# Reading a Minibinder Interface Through Its Mutations

The target is a bacterial polymerase beta nucleotidyltransferase domain-containing protein: MITDYERNVILQYAKKYNVSSVLLFGSSIEEEGANDIDLGVRGIEKKLFFKFYAELVKHLSKPVDLVDLSRKSLFNDIVEETGVRIYG

The starting design is a 91-residue minibinder: MSEEFSKESREELKAMMRAVIKSLLEALEKDPSRSSAVKRSFLENMADNIDDADDPDEIESIYQAVRARVKHPDSRDLKILYYLLKALAEQ

Predicted complex (target, then binder):
Amino acid sequence: MITDYERNVILQYAKKYNVSSVLLFGSSIEEEGANDIDLGVRGIEKKLFFKFYAELVKHLSKPVDLVDLSRKSLFNDIVEETGVRIYG
Amino acid sequence: MSEEFSKESREELKAMMRAVIKSLLEALEKDPSRSSAVKRSFLENMADNIDDADDPDEIESIYQAVRARVKHPDSRDLKILYYLLKALAEQ
């Protein structure tokens, strides 16, 4: 689970960087007091990925994992199948 | 020796980063954990961006992301990239 503040930060910057969708996965779904924020992102321009990531780490107090879902992988398939969409 | 030397140094740093990224990705192929998969995604995106990262703002964004990531206990293996990016950002 993420807080309302954390959700608002993620959504604000997802809009700013024209991200198509954002999913929560991992401990962020499984635990109410999750220590990490685990995000999958789809539809972000390559050159904007680290700009989006940098803004998140700047404004969020928890460690952030950001995974680009545009690539084919078994892990990305699992995130797509089990993740909770919070934007897009 | 001014601008030409600096460009050569930047290209050398980028080449070293590509080699380190490749080595780390190869080492991660044997680790099936979620942490390894997240780290692989991070490294693949870095490899895609580093060759075209001539803009100081782009380099700074990559640097800040890596700086934050290496504070994570399971990402000590990324420290070499942190130092190479720091050097690149100072060019």
């Amino acid at each position: 689970m993420i807080t309302d503040y954390e959700r608002n930060v993620i959504l604000q910057y997802a809009k700013k960087y024209n991200v198509s969708s954002v999913l929560l996965f991992g401990s962020s779904i499984e635990e109410e007091g999750a220590n990490d924020i685990d995000l999958g992102v789809r539809g972000i321009e390559k050159k904007l990925f680290f700009k989006f990531y940098a803004e998140l780490v700047k404004h969020l107090s928890k460690p952030v994992d950001l995974v680009d879902l545009s690539r084919k992988s078994l892990f990305n398939d699992i995130v797509e199948e089990t993740g909770v969409r919070i934007y897009g | 020796m001014s601008e030409e030397f600096s460009k050569e140094s930047r290209e050398e740093l980028k080449a070293m980063m590509r080699a380190v990224i490749k080595s780390l990705l190869e080492a991660l192929e044997k680790d099936p954990s979620r942490s390894s998969a997240v780290k692989r995604s991070f490294l693949e995106n870095m490899a895609d961006n580093i060759d075209d990262a001539d803009d100081p703002d782009e380099i700074e964004s990559i640097y800040q992301a890596v700086r934050a990531r290496v504070k994570h206990p399971d990402s000590r293996d990324l420290k070499i990239l942190y130092y190479l990016l720091k050097a690149l950002a100072e060019q």

The target site includes aromatic Phe49, Phe50, Tyr53 and Phe75, alongside charged Lys46, Lys47, Lys51, Asp65 and Arg71. The binder faces it mainly with its second and third helices. All structures and binding effects here are computed, not measured.

## Glutamate 58 to glutamine, alanine 65 to valine

In the binder's third helix, Glu58 grazes target Lys51, while Ala65 rests on target Phe50 and Tyr53. Is this variant weaker or stronger? Stronger, by prediction, so it becomes the current lead.

Val65 also reaches target Ala54, plausibly filling a hydrophobic gap. Gln58 hydrogen-bonds to the backbone of target Lys47, and binder Asp55 gains a salt bridge to target Lys51. Either mutation could be responsible.

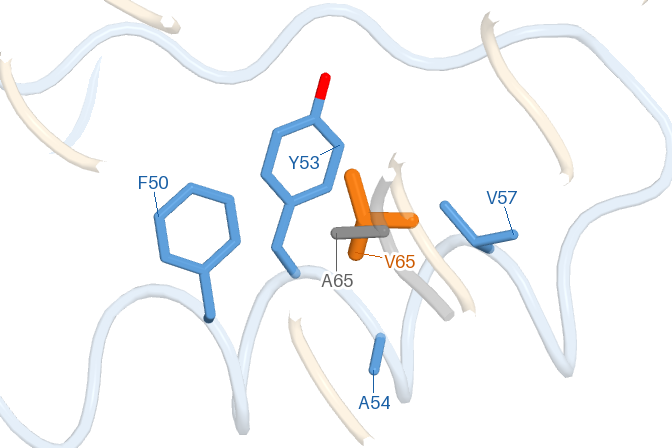
Alanine 65 to valine near target Phe50, Tyr53 and Ala54, with the old side chain gray, the new orange and the target blue. Each close-up shows one of several predicted models, with close polar atoms joined by dashes; the description keeps to bonds found in a majority of the models.

## Asparagine 49 to aspartate, aspartate 52 to glutamate, arginine 69 to serine

Second-helix Asn49 and Asp52 make little or no contact, while third-helix Arg69 pairs with target Asp65. Would these mutations be a step backward? Yes, predicted binding worsens sharply.

Ser69 loses the salt bridge, Glu52 stays unengaged, and Asp49 puts a charge against target Phe50, which may be costly.

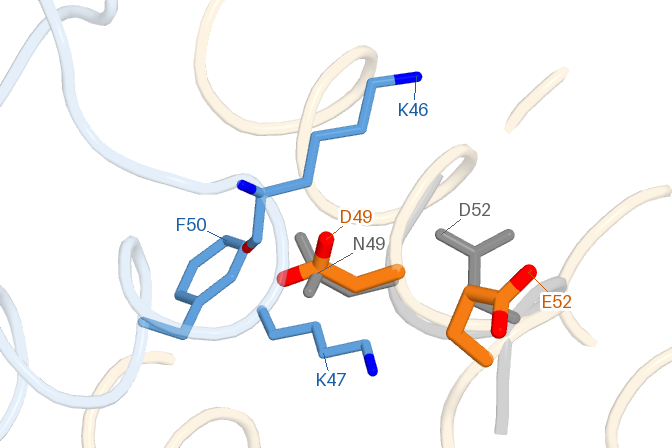
Asparagine 49 to aspartate and aspartate 52 to glutamate near target Lys46, Lys47 and Phe50.

## Arginine 34 to isoleucine, valine 65 to alanine

Second-helix Arg34 pairs with target Glu30 and leans on Phe75; Val65 covers target Phe50, Tyr53 and Ala54. Does this variant bind better? No, it is predicted to bind far worse.

Ile34 makes no lasting contact, Ala65 gives up target Ala54, and binder Ile62 leaves target Phe50. Thinner hydrophobic packing is a likely cause.

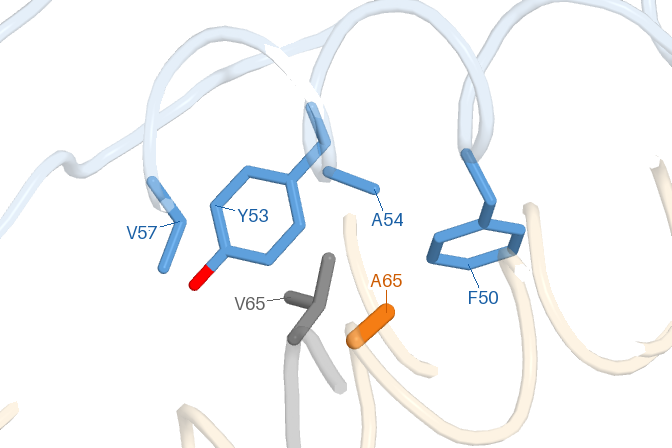
Valine 65 to alanine near target Phe50, Tyr53 and Ala54.

## Arginine 34 to methionine, glutamate 44 to arginine, aspartate 48 to asparagine

Along the second helix, Arg34 meets target Glu30 and Phe75, Glu44 touches target Arg71, and Asp48 forms a salt bridge with that arginine. Do these mutations make the binder stickier? No, much less sticky in the model.

Met34 disengages, Asn48 loses the bridge, and Arg44 brings positive charge beside target Arg71, probably repelling it.

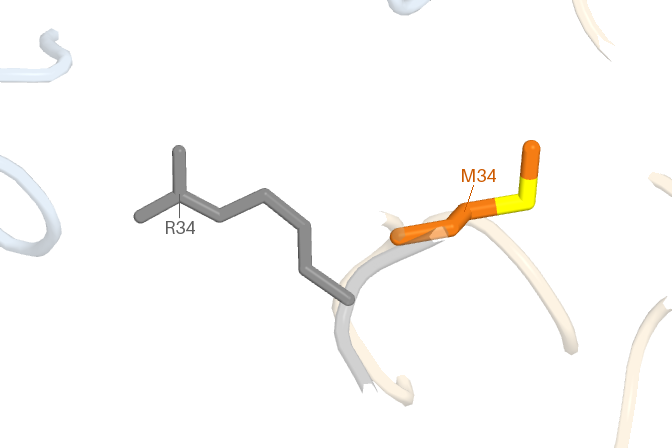
Arginine 34 to methionine, with the old binder overlaid on the new pose and no target residue close enough to draw.

## Isoleucine 62 to lysine, valine 65 to leucine

Both third-helix residues lie against target Phe50, with Val65 also touching Tyr53 and Ala54. Would this pair strengthen the grip? No, the predicted grip weakens greatly.

Lys62 places a charge by the Phe50 ring, and Leu65 trades target Ala54 for Val57. Either the charge or the altered shape could be responsible.

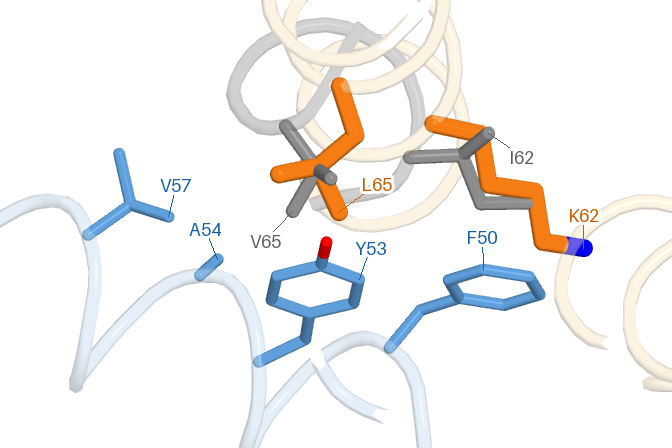
Valine 65 to leucine and isoleucine 62 to lysine near target Phe50, Tyr53, Ala54 and Val57.

## Arginine 34 to asparagine, alanine 37 to isoleucine, isoleucine 62 to phenylalanine

Arg34 and Ala37 touch target Phe75, the arginine also pairing with Glu30, while Ile62 meets target Phe50. Weaker or stronger? Neither, the prediction says.

Asn34 loses the salt bridge, while Ile37 and Phe62 keep their aromatic partners. Either Arg34 is dispensable or the larger hydrophobic residues compensate.

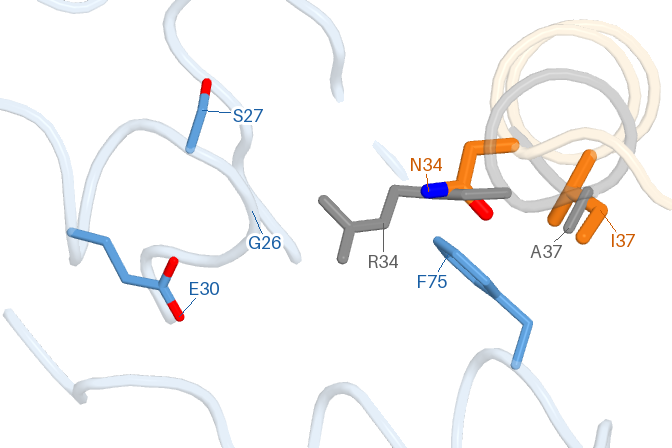
Arginine 34 to asparagine and alanine 37 to isoleucine near target Glu30 and Phe75.

## Aspartate 52 to isoleucine, histidine 72 to arginine

Neither second-helix Asp52 nor loop residue His72 holds a steady target contact. Would replacing them be a step backward? No, a predicted step forward, and this variant becomes the current lead.

Ile52 lies against target Lys46 and Lys47, whose long stems can suit a hydrophobic neighbor. Arg72 touches target Pro63, hydrogen-bonds to the Val64 backbone and pairs with Asp65. Both may contribute.

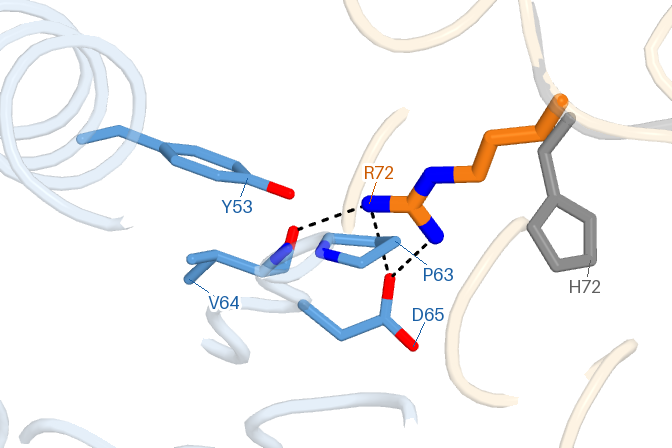
Histidine 72 to arginine near target Pro63, Val64 and Asp65.

## Aspartate 48 to asparagine, alanine 68 to arginine

Asp48 forms salt bridges with target Lys46 and Arg71, and third-helix Ala68 brushes target Val57. Does this variant bind better? No, far worse by prediction.

No reliable bound arrangement emerges, so explanations are tentative: Asn48 cannot form salt bridges, and Arg68 may crowd the target's helix.

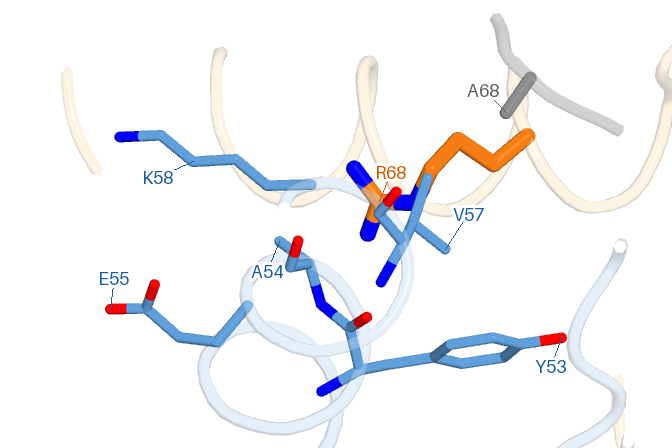
Alanine 68 to arginine, overlaid on the earlier pose near target Val57 and Lys58.

## Serine 41 to tyrosine, arginine 72 to lysine

Second-helix Ser41 touches target Val67, while Arg72 engages target Pro63, Val64 and Asp65. Is this variant stickier? No, it is modelled as much less sticky.

Tyr41 adds contacts with target Asp68, Arg71 and Asn76, but Lys72 abandons target Val64 and Asp65 for Asp36. Binder Asp48 also loses its bridge to target Lys46. The bulky ring may disturb the fit, or lysine may poorly replace arginine's broader bonding group.

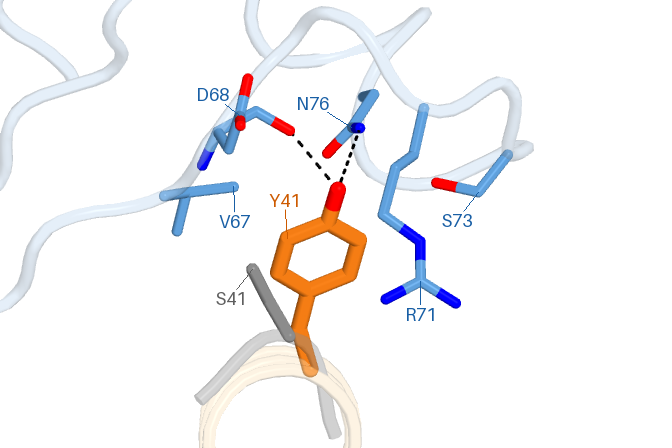
Serine 41 to tyrosine near target Val67, Asp68, Arg71 and Asn76.

## Phenylalanine 42 to methionine, asparagine 45 to serine, serine 61 to alanine

All three touch target Phe50. Phe42 also meets target Tyr53, Asn45 reaches target Phe49 and Arg71, and Ser61 touches target Lys51. Would these mutations strengthen the grip? Yes, predicted binding strengthens, making this the current lead.

Met42 lets go of target Tyr53, Ser45 loses a hydrogen bond to target Arg71, and Ala61 keeps the same partners. The contacts do not explain the gain.

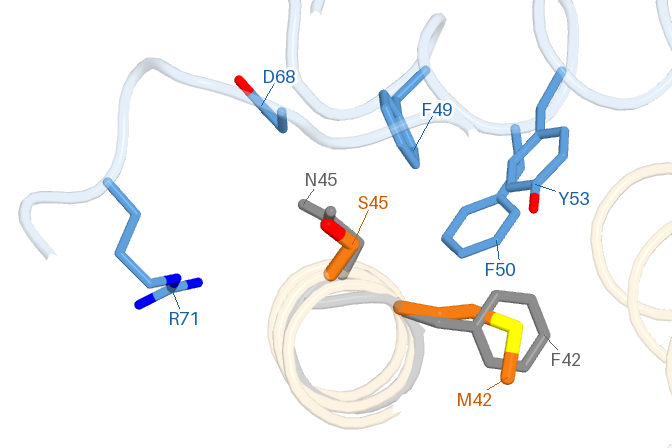
Asparagine 45 to serine and phenylalanine 42 to methionine near target Phe49, Phe50 and Tyr53.

## Glutamate 44 to threonine, isoleucine 62 to valine

Glu44 now pairs with target Arg71, and Ile62 rests on target Phe50. Weaker or stronger? Neither, as computed.

Both replacements keep their partners, although Thr44 loses the salt bridge, which suggests that it is optional.

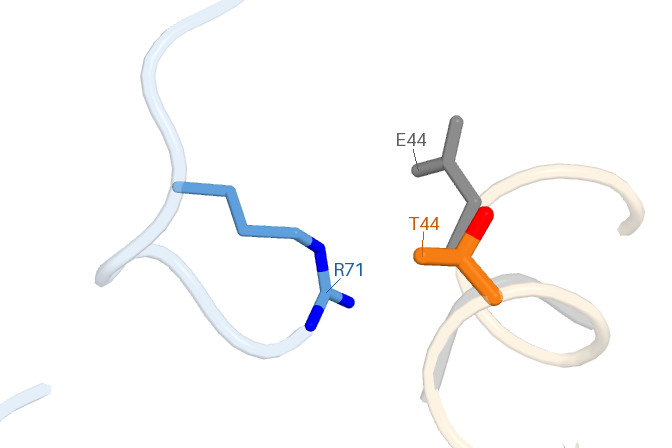
Glutamate 44 to threonine beside target Arg71.

## Methionine 46 to leucine, valine 65 to alanine

Second-helix Met46 touches target Phe50, while Val65 spans target Phe50, Tyr53 and Ala54. Would this be a step backward? Yes, a large one in the prediction.

The model finds no dependable placement. Alanine at 65 again accompanies a steep loss, hinting that valine's bulk matters, though Leu46 could share responsibility.

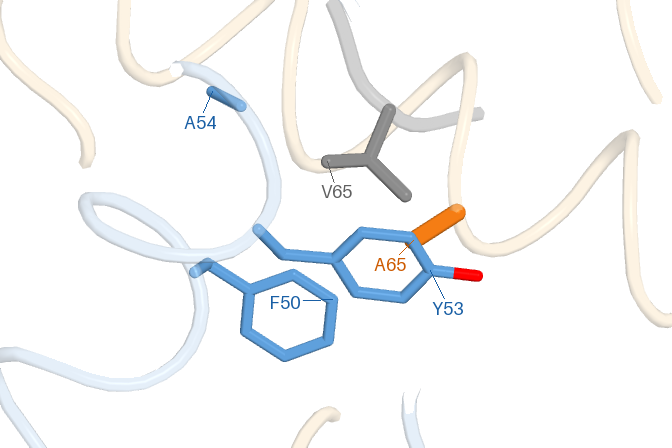
Valine 65 to alanine, overlaid on the earlier pose near target Phe50, Tyr53 and Ala54.

## Serine 45 to alanine, alanine 61 to serine

Ser45 touches target Phe49 and Phe50; Ala61 touches target Phe50 and Lys51. Does the swap improve binding? No, it is predicted to stay about the same.

Both positions retain their partners, so a hydroxyl seems unimportant at either.

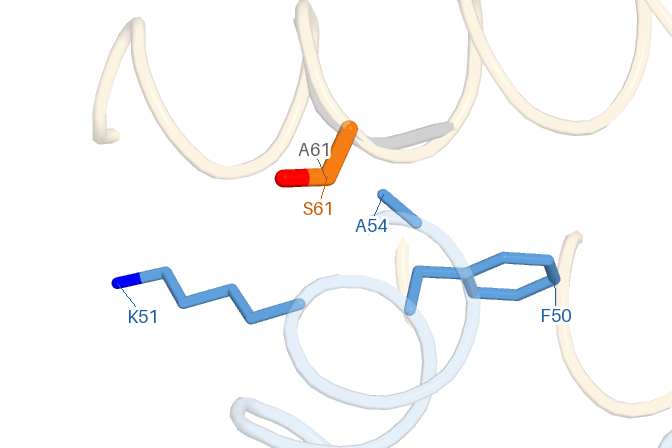
Alanine 61 to serine near target Phe50 and Lys51.

## Serine 45 to valine, isoleucine 62 to phenylalanine

Ser45 and Ile62 both meet target Phe50, the serine also touching Phe49. Is this variant stickier? No, about equally sticky in the model.

Phe62 stays on target Phe50 and Val45 adds target Asp68, but binder Glu44 loses its salt bridge. The extra bulk seems merely tolerated.

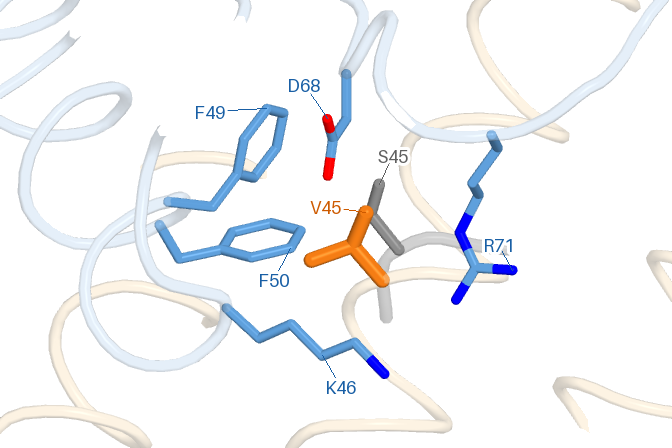
Serine 45 to valine near target Phe49, Phe50 and Asp68.

## Glutamate 44 to glutamine, asparagine 49 to valine, alanine 53 to valine

Glu44 pairs with target Arg71, Asn49 touches target Phe50, and loop residue Ala53 has no steady partner. Would these mutations strengthen the grip? No, predicted binding stays roughly where it was.

Val49 adds target Lys46, Val53 remains unengaged, and Gln44 loses the bridge, which again looks expendable.

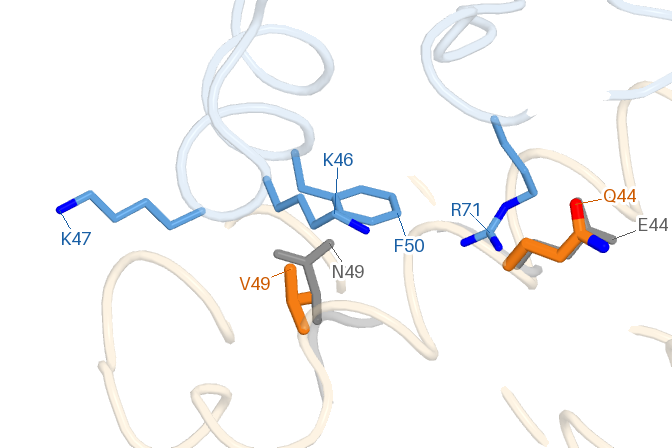
Asparagine 49 to valine and glutamate 44 to glutamine near target Lys46, Phe50 and Arg71.

## Glutamine 58 to alanine, alanine 61 to glutamate

Gln58 rests on target Lys47, and Ala61 on target Phe50 and Lys51. Weaker or stronger? Neither, by prediction.

Glu61 gains a salt bridge to target Lys51 while Ala58 loses contact, so the effects may cancel.

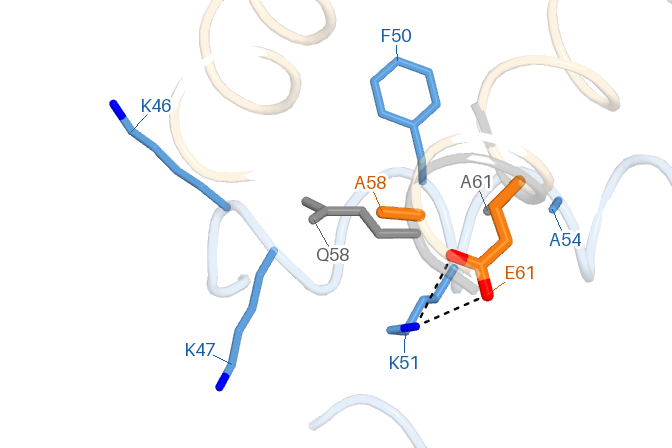
Alanine 61 to glutamate and glutamine 58 to alanine near target Lys47, Phe50 and Lys51.

## Aspartate 57 to serine, glutamine 58 to valine

Third-helix Asp57 skims target Lys51, and Gln58 touches target Lys47. Would this be a step backward? No, the prediction is more like standing still.

Ser57 hydrogen-bonds to target Lys51, while Val58 only grazes both lysines. This edge appears permissive.

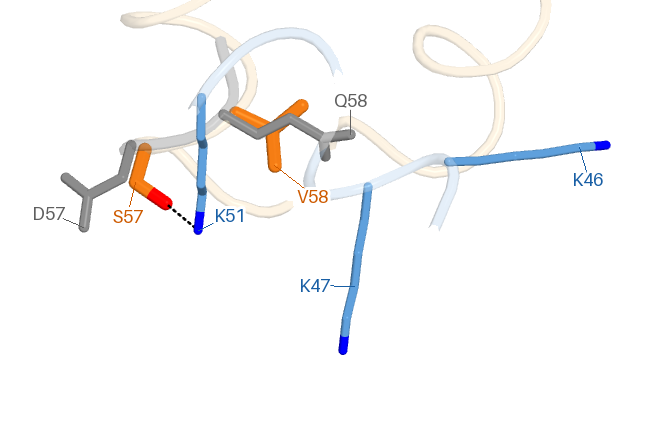
Glutamine 58 to valine and aspartate 57 to serine near target Lys47 and Lys51.

## What this target wants

The best design carries Met42, Ser45, Ile52, Gln58, Ala61, Val65 and Arg72. It is predicted to bind far better than the start, with a confidently modelled interface.

Its sequence is: MSEEFSKESREELKAMMRAVIKSLLEALEKDPSRSSAVKRSMLESMADNIDIADDPDQIEAIYQVVRARVKRPDSRDLKILYYLLKALAEQ

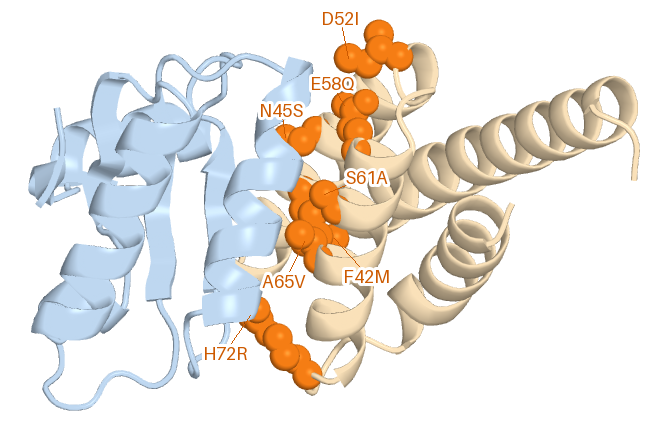
The final complex, with the target pale blue, the binder pale orange and mutated side chains as orange spheres.

The predictions favor a hydrophobic center around target Phe50, built from binder Met42, Met46, Ile62 and Val65, with small or medium residues at 45 and 61. Around it, they favor Asp48 facing target Arg71, Ile52 against target Lys47, and arginines at 69 and 72 on the side facing target Asp65. Binder positions 44, 57 and 58 accept several neutral residues.

Because mutations arrive together, the warnings remain inferences. The predictions disfavor charge at binder positions 49 and 62, positive charge at 44, neutralizing Asp48, bulky residues at 41 and 68, and replacing Val65 with alanine or leucine.